Refining a minibinder against a bacterial DUF3060 domain, one round at a time

The target is a DUF3060 domain-containing protein from Bacteria, and the binder is a minibinder of 77 residues. Both chains are numbered in sequence from their first residue.

Target sequence: MRTRTTSLIAAAALAASTLLMAPATTAQADERSCRSSLGAITVDNLRVPSGATCTLNGTRVKGTVVVAGGATLRATAVNVVGNVQAEGHRHVQLDRSTVGGSVQLKQGGTATLRSNRVTGDIQLFTNRGTETVSSNRVNGNLQCKENSPAPTGGSNVVQGNKEDQCKRL

Starting design: MTLVFEFPASIDRDEVVDELRRRAPDLPESLLDFIRRHFSFLILGIRNIYVSGGKVYTMRFRKEGDRYRLTIEIEDE

Computed backbone of the complex, before any changes:
Amino acid sequence: MRTRTTSLIAAAALAASTLLMAPATTAQADERSCRSSLGAITVDNLRVPSGATCTLNGTRVKGTVVVAGGATLRATAVNVVGNVQAEGHRHVQLDRSTVGGSVQLKQGGTATLRSNRVTGDIQLFTNRGTETVSSNRVNGNLQCKENSPAPTGGSNVVQGNKEDQCKRL
Amino acid sequence: MTLVFEFPASIDRDEVVDELRRRAPDLPESLLDFIRRHFSFLILGIRNIYVSGGKVYTMRFRKEGDRYRLTIEIEDE
């Protein structure tokens, strides 16, 4: 008599899991939450929620990308009109992408920024993990302060200044 | 269109949001929520871009003496 109840609870839990994904996207129409993967679609603003991993391939973001605490962004061939901003993040990978504003990573973990075009600045402040900054074209400054270890990489073309820990990259 | 606000340098984020809601009631609540959540980036003085309702909001705090000046430039997409 008790064994049927366990099966119904399991089925309801699976349905609840799928419903939770859907309501999160409808509650923030202006800011798309990403906990999985997005392809070559266009969104207004994008958030990688705390602890989530978001993978972007060819995505266009008309505003800003925000990476929350403990979150991971893996972005390839994306176009972000605004900024890419992360505080307390676990990891940020940005490859072959265009950013109309700045890339700002502070008080977080690891990062790989490779072959990007950034109209603003690249700023890496007070991060605690390996950061690689290679082959980027930056119209503003490349600024790296108080990161441990110091960022590595090279072959960046910077119209402004290469500053502090990233002076030789 | 450009909106301009001035605040004392001691301003907190909730006071900024309250003033924006009072003086510019047509600003979307999602933008005000973004400003509240991202205040630490906004006050660094760099340009921030948020998109809502077919409009692009470009925002910048600029320190001028003992005050901050917030500009919000509003453009159609």

Every structure and every effect on binding described here was calculated; none was measured at the bench.

The starting design met the target with its second helix, its second strand, the loop between them and a loop near its C-terminus. On the helix, S30 hydrogen-bonded to the target's D30, R37 formed a salt bridge with the target's E31, and F41 lay across the target's Q85, E87, Q104 and K106. F34 rested on the target's T64, and H38 on its V66. On the strand, N48 hydrogen-bonded to the target's Q85, while I49, Y50 and V51 lined up along the target's loops and strand edges. Near the end of the chain, E77 paired with the target's K62. In each round, substitutions were made to the running best, and the result was compared with it.

The first round combined F5L with Y50F. F5, on the first strand, had no steady contact with the target. Y50, on the second strand, packed against the target's D30 and N45. The new design is predicted to bind better, and both substitutions were carried forward. F50 kept the same two neighbors, and F41 on the helix gained packing against the target's A86. The contacts don't say which substitution helped, though F50 shows that the ring alone, without its hydroxyl, can fill this spot.

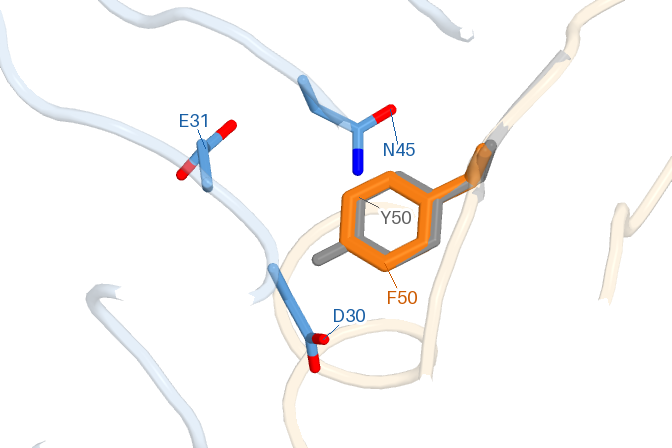
Close-up of Y50F, with the old side chain in gray, the new one in orange and the target's D30, E31 and N45 in blue. Only one of the repeated predictions is pictured each time, with dashes for its possible hydrogen bonds; a bond that most other predictions lack is treated as absent in the text.

The next round paired N48V with E77A. N48, on the second strand, hydrogen-bonded to the target's N83 and Q85. E77, in the loop near the C-terminus, packed against the target's K62 and formed a salt bridge with it, although the target's acidic D44 was also close. Together the substitutions are predicted to impair binding badly, so the running best stood. V48 made only slight contact with N83 and Q85, and A77 only grazed K62. The likely reason is that neither small nonpolar side chain could replace the polar or charged partner that was lost.

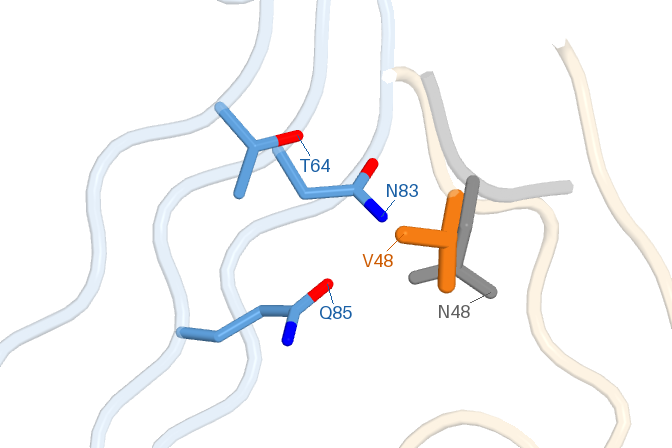
Close-up of N48V beside the target's T64, N83 and Q85.

R47S and V51R were tried together. R47, in the loop before the second strand, used its backbone to hydrogen-bond to the target's N83 and its side chain to reach the backbone of the target's G100. V51, on the strand, packed on the target's D44 and K62 and made a backbone hydrogen bond to N45. This pair is predicted to bind far worse and was dropped. S47 kept only the backbone bond. R51 held V51's contacts and added a hydrogen bond to the backbone of K62, but E77 no longer packed on K62. A plausible cause is repulsion, since R51 put a second positive charge beside K62.

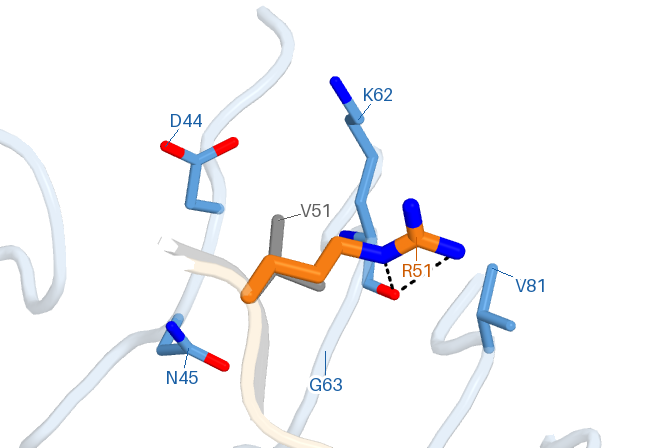
Close-up of V51R among the target's D44, N45, K62, G63 and V81.

Another round joined R47Q to F50Y, which restored the starting residue at position 50. R47 still made its two hydrogen bonds, to the target's N83 and G100, and F50 still packed on the target's D30 and N45. Binding is predicted to be worse, and the running best was kept. Q47 lost the bond to G100 but kept the backbone bond to N83. Y50 touched the same residues as F50, and S40 gained a hydrogen bond to the target's K106. The lost side-chain bond at position 47 may have contributed, but the contacts don't settle it.

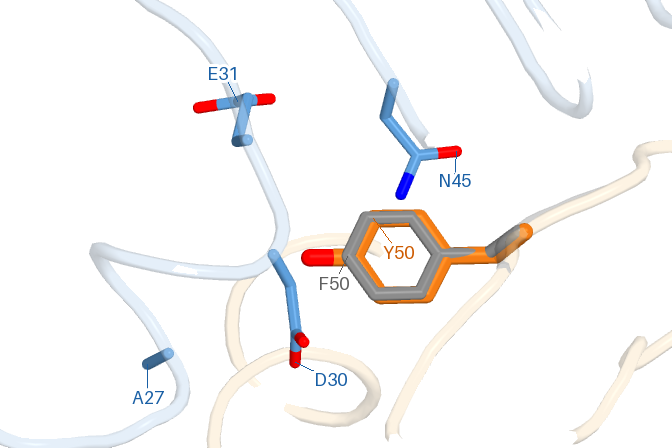
Close-up of F50Y near the target's A27, D30, E31 and N45.

V4T and I49Y came next. V4, on the first strand, had no steady contact with the target. I49, on the second strand, made a backbone hydrogen bond to the target's T64 and packed on its G82. The pair is predicted to improve binding and became part of the running best. Y49 kept the backbone bond and packed on N83 as well as G82. H38 now packed on and hydrogen-bonded to the target's Q85, while N48 lost its bond to N83. The larger aromatic side chain probably covered more of the surface, although V4T cannot be ruled out as a contributor.

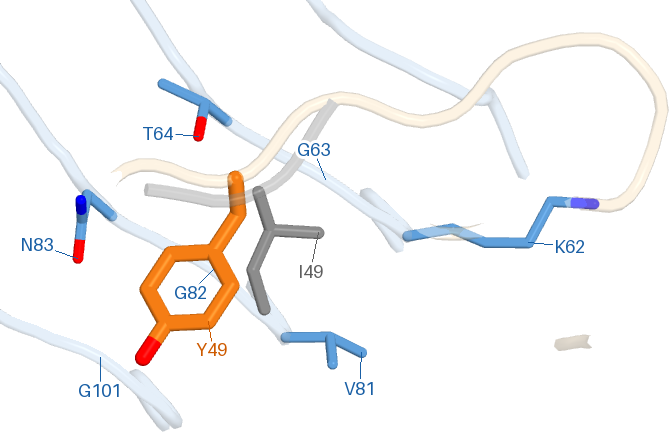
Close-up of I49Y beside the target's K62, G63, T64, V81, G82, N83 and G101.

The following round tested F34L with E77Y. F34, on the second helix, packed on the target's T64, and E77 held its salt bridge with K62. The prediction was much weaker binding, and neither substitution was kept. L34 left T64 and had only faint contact with the target's E31 and N45. Y77 still packed on K62 but without a salt bridge. F50 lost its packing on D30, while the backbone of G53 gained a hydrogen bond there. The loss of a negative charge opposite K62 is a likely part of the cost, and the smaller, non-aromatic L34 may be another.

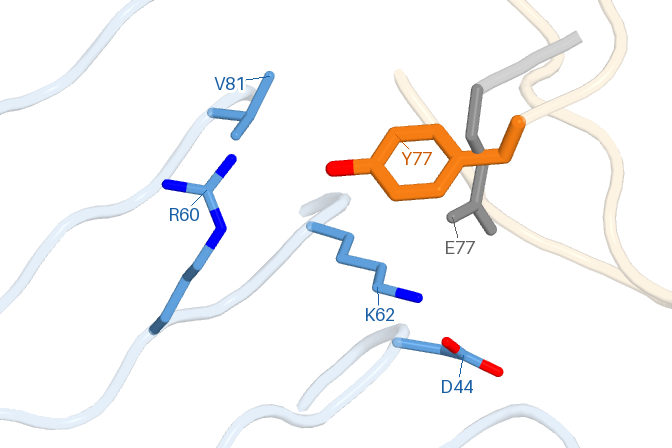
Close-up of E77Y near the target's D44, R60, K62 and V81.

H38V was then paired with G53H. H38, on the second helix, packed on the target's V66 and Q85 and hydrogen-bonded to Q85. G53, in a loop after the second strand, had only marginal contact with D30. This design is predicted to bind far worse, and the running best was unchanged. The model gave no placement reliable enough for reading new contacts. One thing is certain from the chemistry: valine's side chain cannot hydrogen-bond to Q85 as histidine's did.

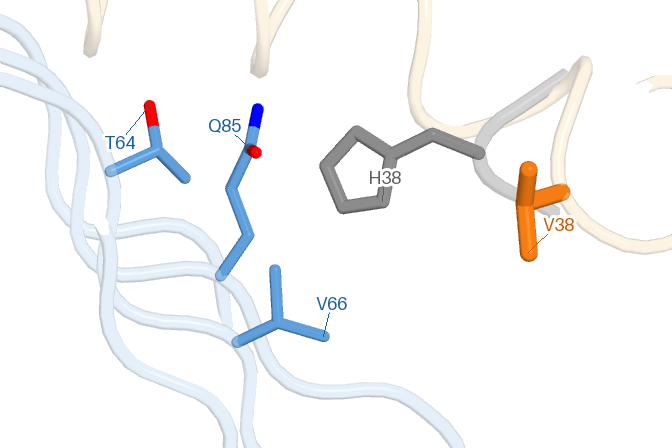
Close-up of H38V, with the variant laid onto the earlier design's pose, beside the target's T64, V66 and Q85.

Position 38 changed again in H38S, this time alongside F50A. H38 had the same contacts with V66 and Q85, and F50 packed on the target's D30 and N45. Binding is predicted to suffer heavily, and the design was set aside. Again the model could not place the binder reliably, so the new contacts are unknown. Both replacements are much smaller than the residues they removed, and lost contact area is a reasonable suspicion.

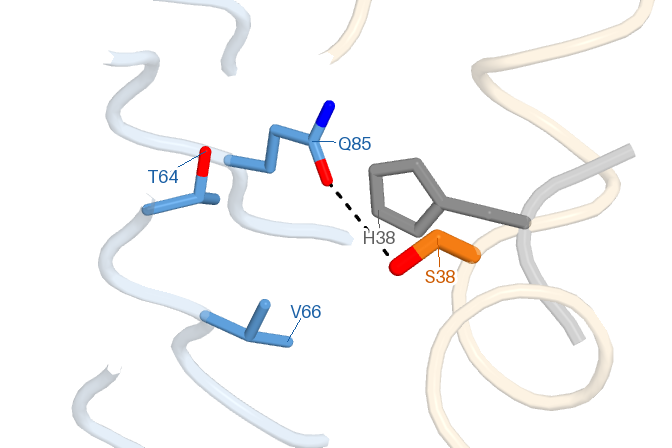
Close-up of H38S beside the target's T64, V66 and Q85.

R37A and S40T both fell on the second helix. R37 formed a salt bridge with the target's E31, although the target's own R47, also positive, was nearby. S40 hydrogen-bonded to the target's E87 through its side chain and to K106 through its backbone. The double substitution is predicted to bind far worse and was not adopted. A37 barely met the target's R47, T40 kept only the bond to E87, and H38 lost its contacts with Q85. The missing salt bridge is the plainest candidate for the loss, since alanine carries no charge.

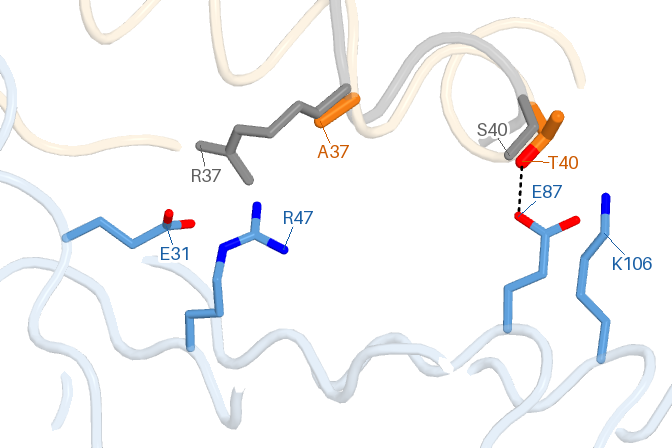
Close-up of S40T and R37A among the target's E31, R47, E87 and K106.

Four substitutions arrived together in the next round: V16L, H38Q, V56R and E77D. V16, on the first helix, and V56, on the third strand, had no steady contact with the target. H38 packed on V66 and Q85 and hydrogen-bonded to Q85, and E77 formed its salt bridge with K62. The set is predicted to bind better, and all four were carried forward. Q38 still packed on V66 and hydrogen-bonded to Q85. R56 packed on the target's V81 and hydrogen-bonded to the backbone of K62. D77 kept every contact of E77, and S40 gained a side-chain bond to K106. The new contacts of R56 may have helped, but the round doesn't separate the four.

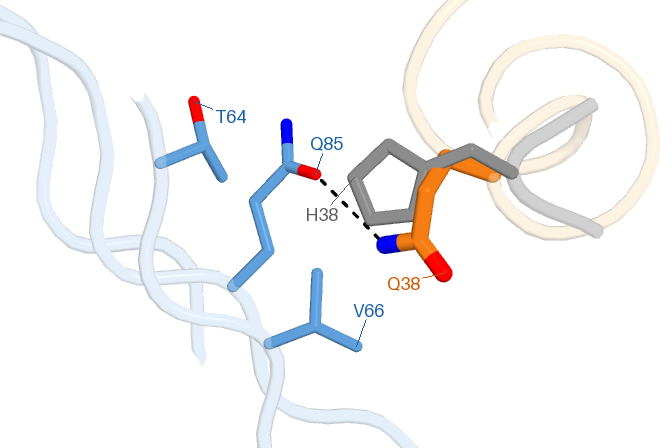
Close-up of H38Q beside the target's T64, V66 and Q85.

Another set of four was R23D, Q38Y, R47H and F50A. R23, on the first helix, had no steady contact. Q38 packed on V66 and hydrogen-bonded to Q85, R47 made its backbone bond to the target's N83, and F50 packed on D30 and N45. The outcome was a prediction of far worse binding, so the running best stood. No trustworthy placement emerged, and the new contacts can't be described. Removing the aromatic ring at position 50 is one possible cause among several.

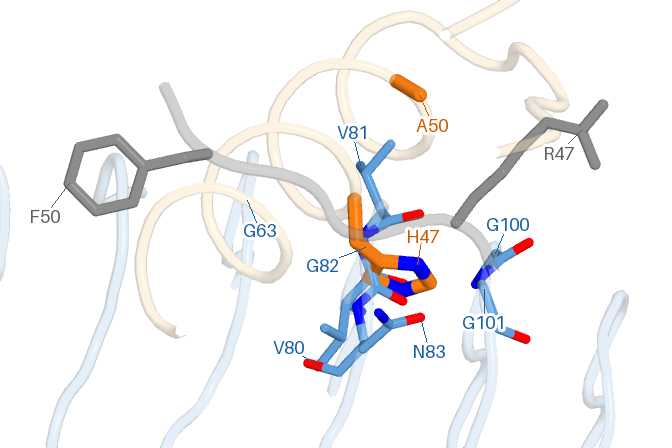
Close-up of R47H and F50A, with the variant laid onto the earlier design's pose, near the target's G63, V80, V81, G82, N83, G100 and G101.

F50Y returned, now with R56V. F50 packed on D30 and N45, while R56 touched V81 and the backbone of K62. Predicted binding was about the same, and the running best was retained. Y50 kept F50's two neighbors, and V56 had no steady contact. Y49 gained packing on the target's G101, and the binder's D33 no longer sat close to the target's like-charged E31. Those two shifts may have offset the contacts lost with R56.

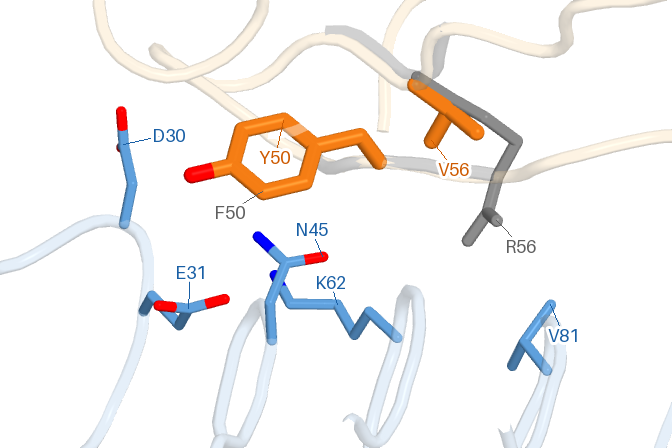
Close-up of F50Y and R56V near the target's D30, E31, N45, K62 and V81.

Y49K and D77R both introduced positive charge. Y49 made a backbone bond to T64 and packed on G82 and N83, and D77 formed the salt bridge with K62. The pair is predicted to bind worse and was not kept. K49 retained the backbone bond and packed on V81 and G82, whereas R77 hardly contacted K62. The likelier fault lies at position 77, where a positive side chain faced a positive target residue.

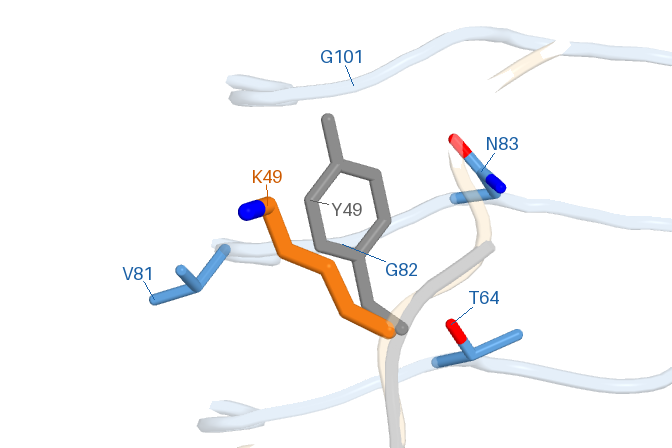
Close-up of Y49K beside the target's T64, V81, G82, N83 and G101.

R47E was combined with D77E. R47's steady contact was its backbone bond to the target's N83, and D77 formed the salt bridge with K62. There was essentially no predicted change in binding, and the running best stayed. E47 kept the backbone bond, E77 kept the salt bridge and packing on K62, and I46 lost its packing on the target's Q104. The result fits the idea that either acid can pair with K62.

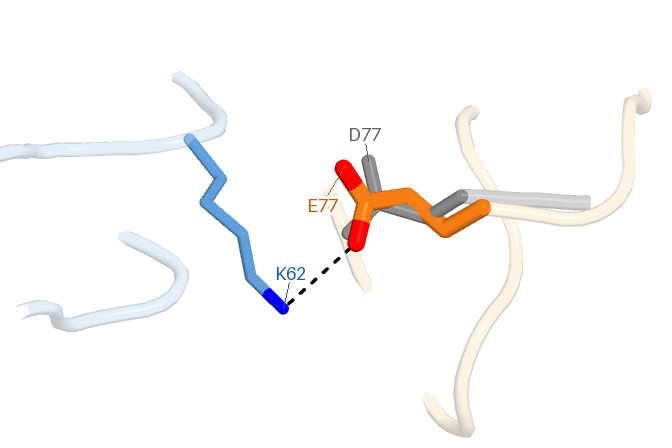
Close-up of D77E beside the target's K62.

The next four substitutions were R37Y, Y49M, V51A and D77N. R37 had its salt bridge with the target's E31, and Y49 its backbone bond to T64 and packing on G82 and N83. V51 packed on D44 and K62 with a backbone bond to N45, and D77 paired with K62. The combination is predicted to impair binding severely, and none of it was carried forward. The model offered no dependable placement. Two of the substitutions removed charges that had formed salt bridges, which may explain part of the loss.

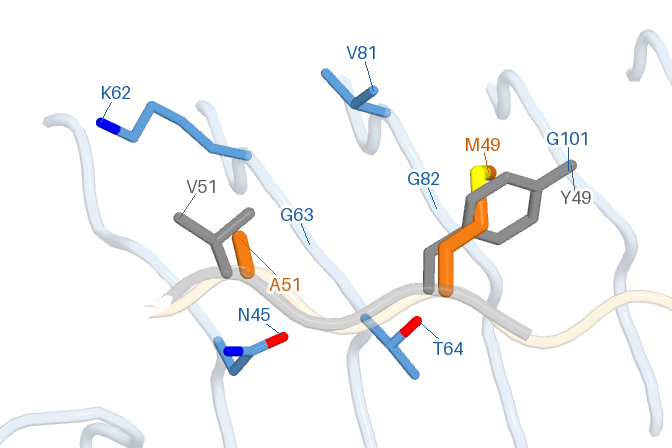
Close-up of Y49M and V51A among the target's N45, K62, G63, T64, V81, G82 and G101.

S30Q, Q38E, I43L and Y49K followed. S30 packed on and hydrogen-bonded to the target's D30, Q38 packed on V66 and bonded to Q85, and Y49 packed on G82 and N83 with its backbone bond to T64. I43, on the second helix, had no steady contact. The design is predicted to bind about as well as the running best, which was left in place. Q30 packed on the target's A29 and D30 and bonded to the backbone of D30. E38 matched Q38's contacts, and K49 kept the backbone bond while packing on V81 and G82. N48 gained a bond to T64, and F50 packing on E31. The polar replacements evidently preserved most of the interface, which may be why little changed.

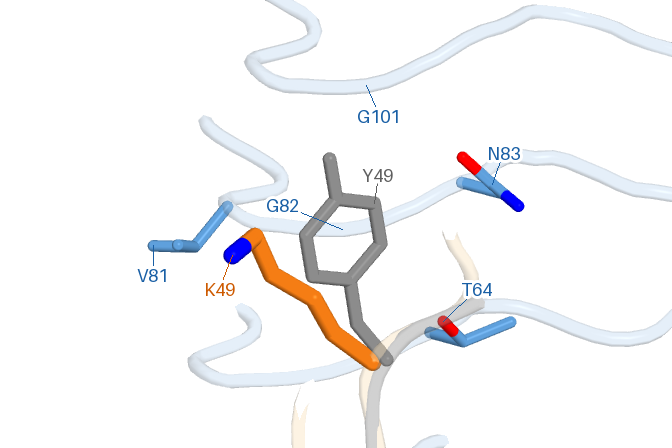
Close-up of Y49K beside the target's T64, V81, G82, N83 and G101.

Q38Y was tested again, with Y49T. Q38 packed on V66 and hydrogen-bonded to Q85, and Y49 packed on G82 and N83 besides its backbone bond to T64. Far worse binding is predicted, and the running best was unaltered. Y38 still packed on V66 but lost the bond to Q85. T49 kept only its backbone link to T64, and S40 lost both bonds to K106. A likely reason is that one position lost its polar partner while the other lost its packing.

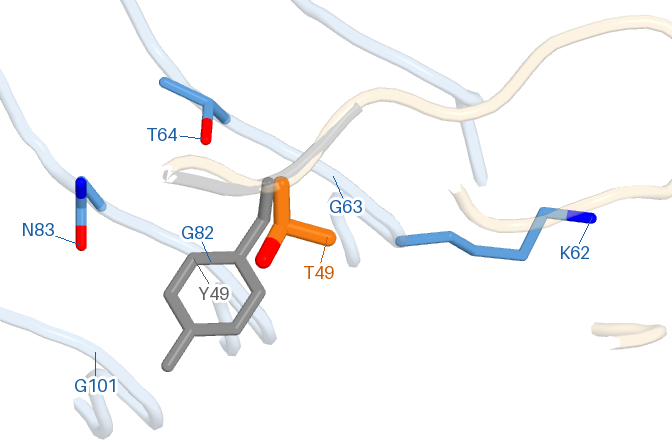
Close-up of Y49T near the target's K62, G63, T64, G82, N83 and G101.

R56I was paired with D77E. R56 packed on V81 and bonded to the backbone of K62, and D77 formed its salt bridge with K62. Binding is predicted to be about the same, so the running best was not replaced. I56 had no steady contact, E77 reproduced all of D77's contacts, and Y49 gained packing on G101. As before, the contacts of R56 appear dispensable.

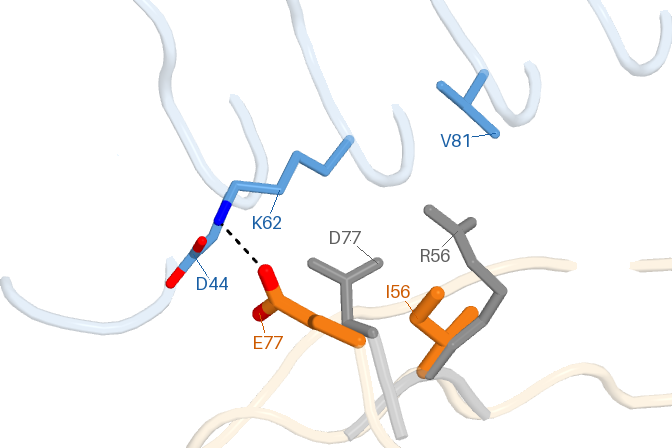
Close-up of D77E and R56I beside the target's D44, K62 and V81.

The overall best was therefore the design from the round that added V16L, H38Q, V56R and E77D, on top of F5L, Y50F, V4T and I49Y. It is predicted to bind far better than the starting design, with a confidently modelled interface.

Final design: MTLTLEFPASIDRDELVDELRRRAPDLPESLLDFIRRQFSFLILGIRNYFVSGGKRYTMRFRKEGDRYRLTIEIEDD

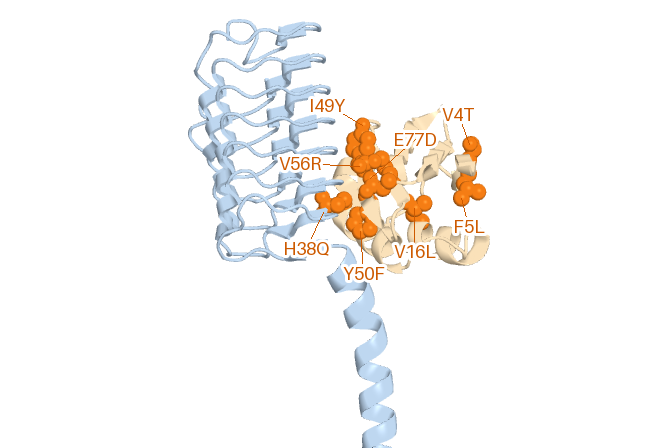
The whole final complex, with the target in pale blue, the binder in pale orange and the side chains that differ from the start as orange spheres.

The predictions favor a binder that matches this target's charges and keeps its packing residues large enough. Position 77 needs an acid opposite the target's K62: aspartate and glutamate both served, while every design with a neutral or positive residue there fared worse. Position 38 needs a side chain that can rest on V66 and hydrogen-bond to Q85. Histidine, glutamine and glutamate did so, while valine, serine and tyrosine appeared only in designs predicted to be much weaker. Position 50 favors an aromatic ring against D30 and N45, with little to choose between phenylalanine and tyrosine; alanine appeared only in failing combinations.

Position 49 accepts a long side chain, either tyrosine or lysine, over the loop around G82, but threonine and methionine came only with large predicted losses. On the evidence of paired substitutions, it also seems wise to keep R37 facing E31, F34 on T64, N48 near Q85 and a modest nonpolar residue at V51, away from added positive charge. Positions 47 and 56 look more forgiving: glutamate at 47, and valine or isoleucine at 56, cost little in prediction. What to avoid is clearest at K62, where positive charge is unwelcome, and along the helix and strand, where shrinking several contact residues at once went with the heaviest predicted losses. Since most substitutions were tested together, the single-residue lessons remain provisional.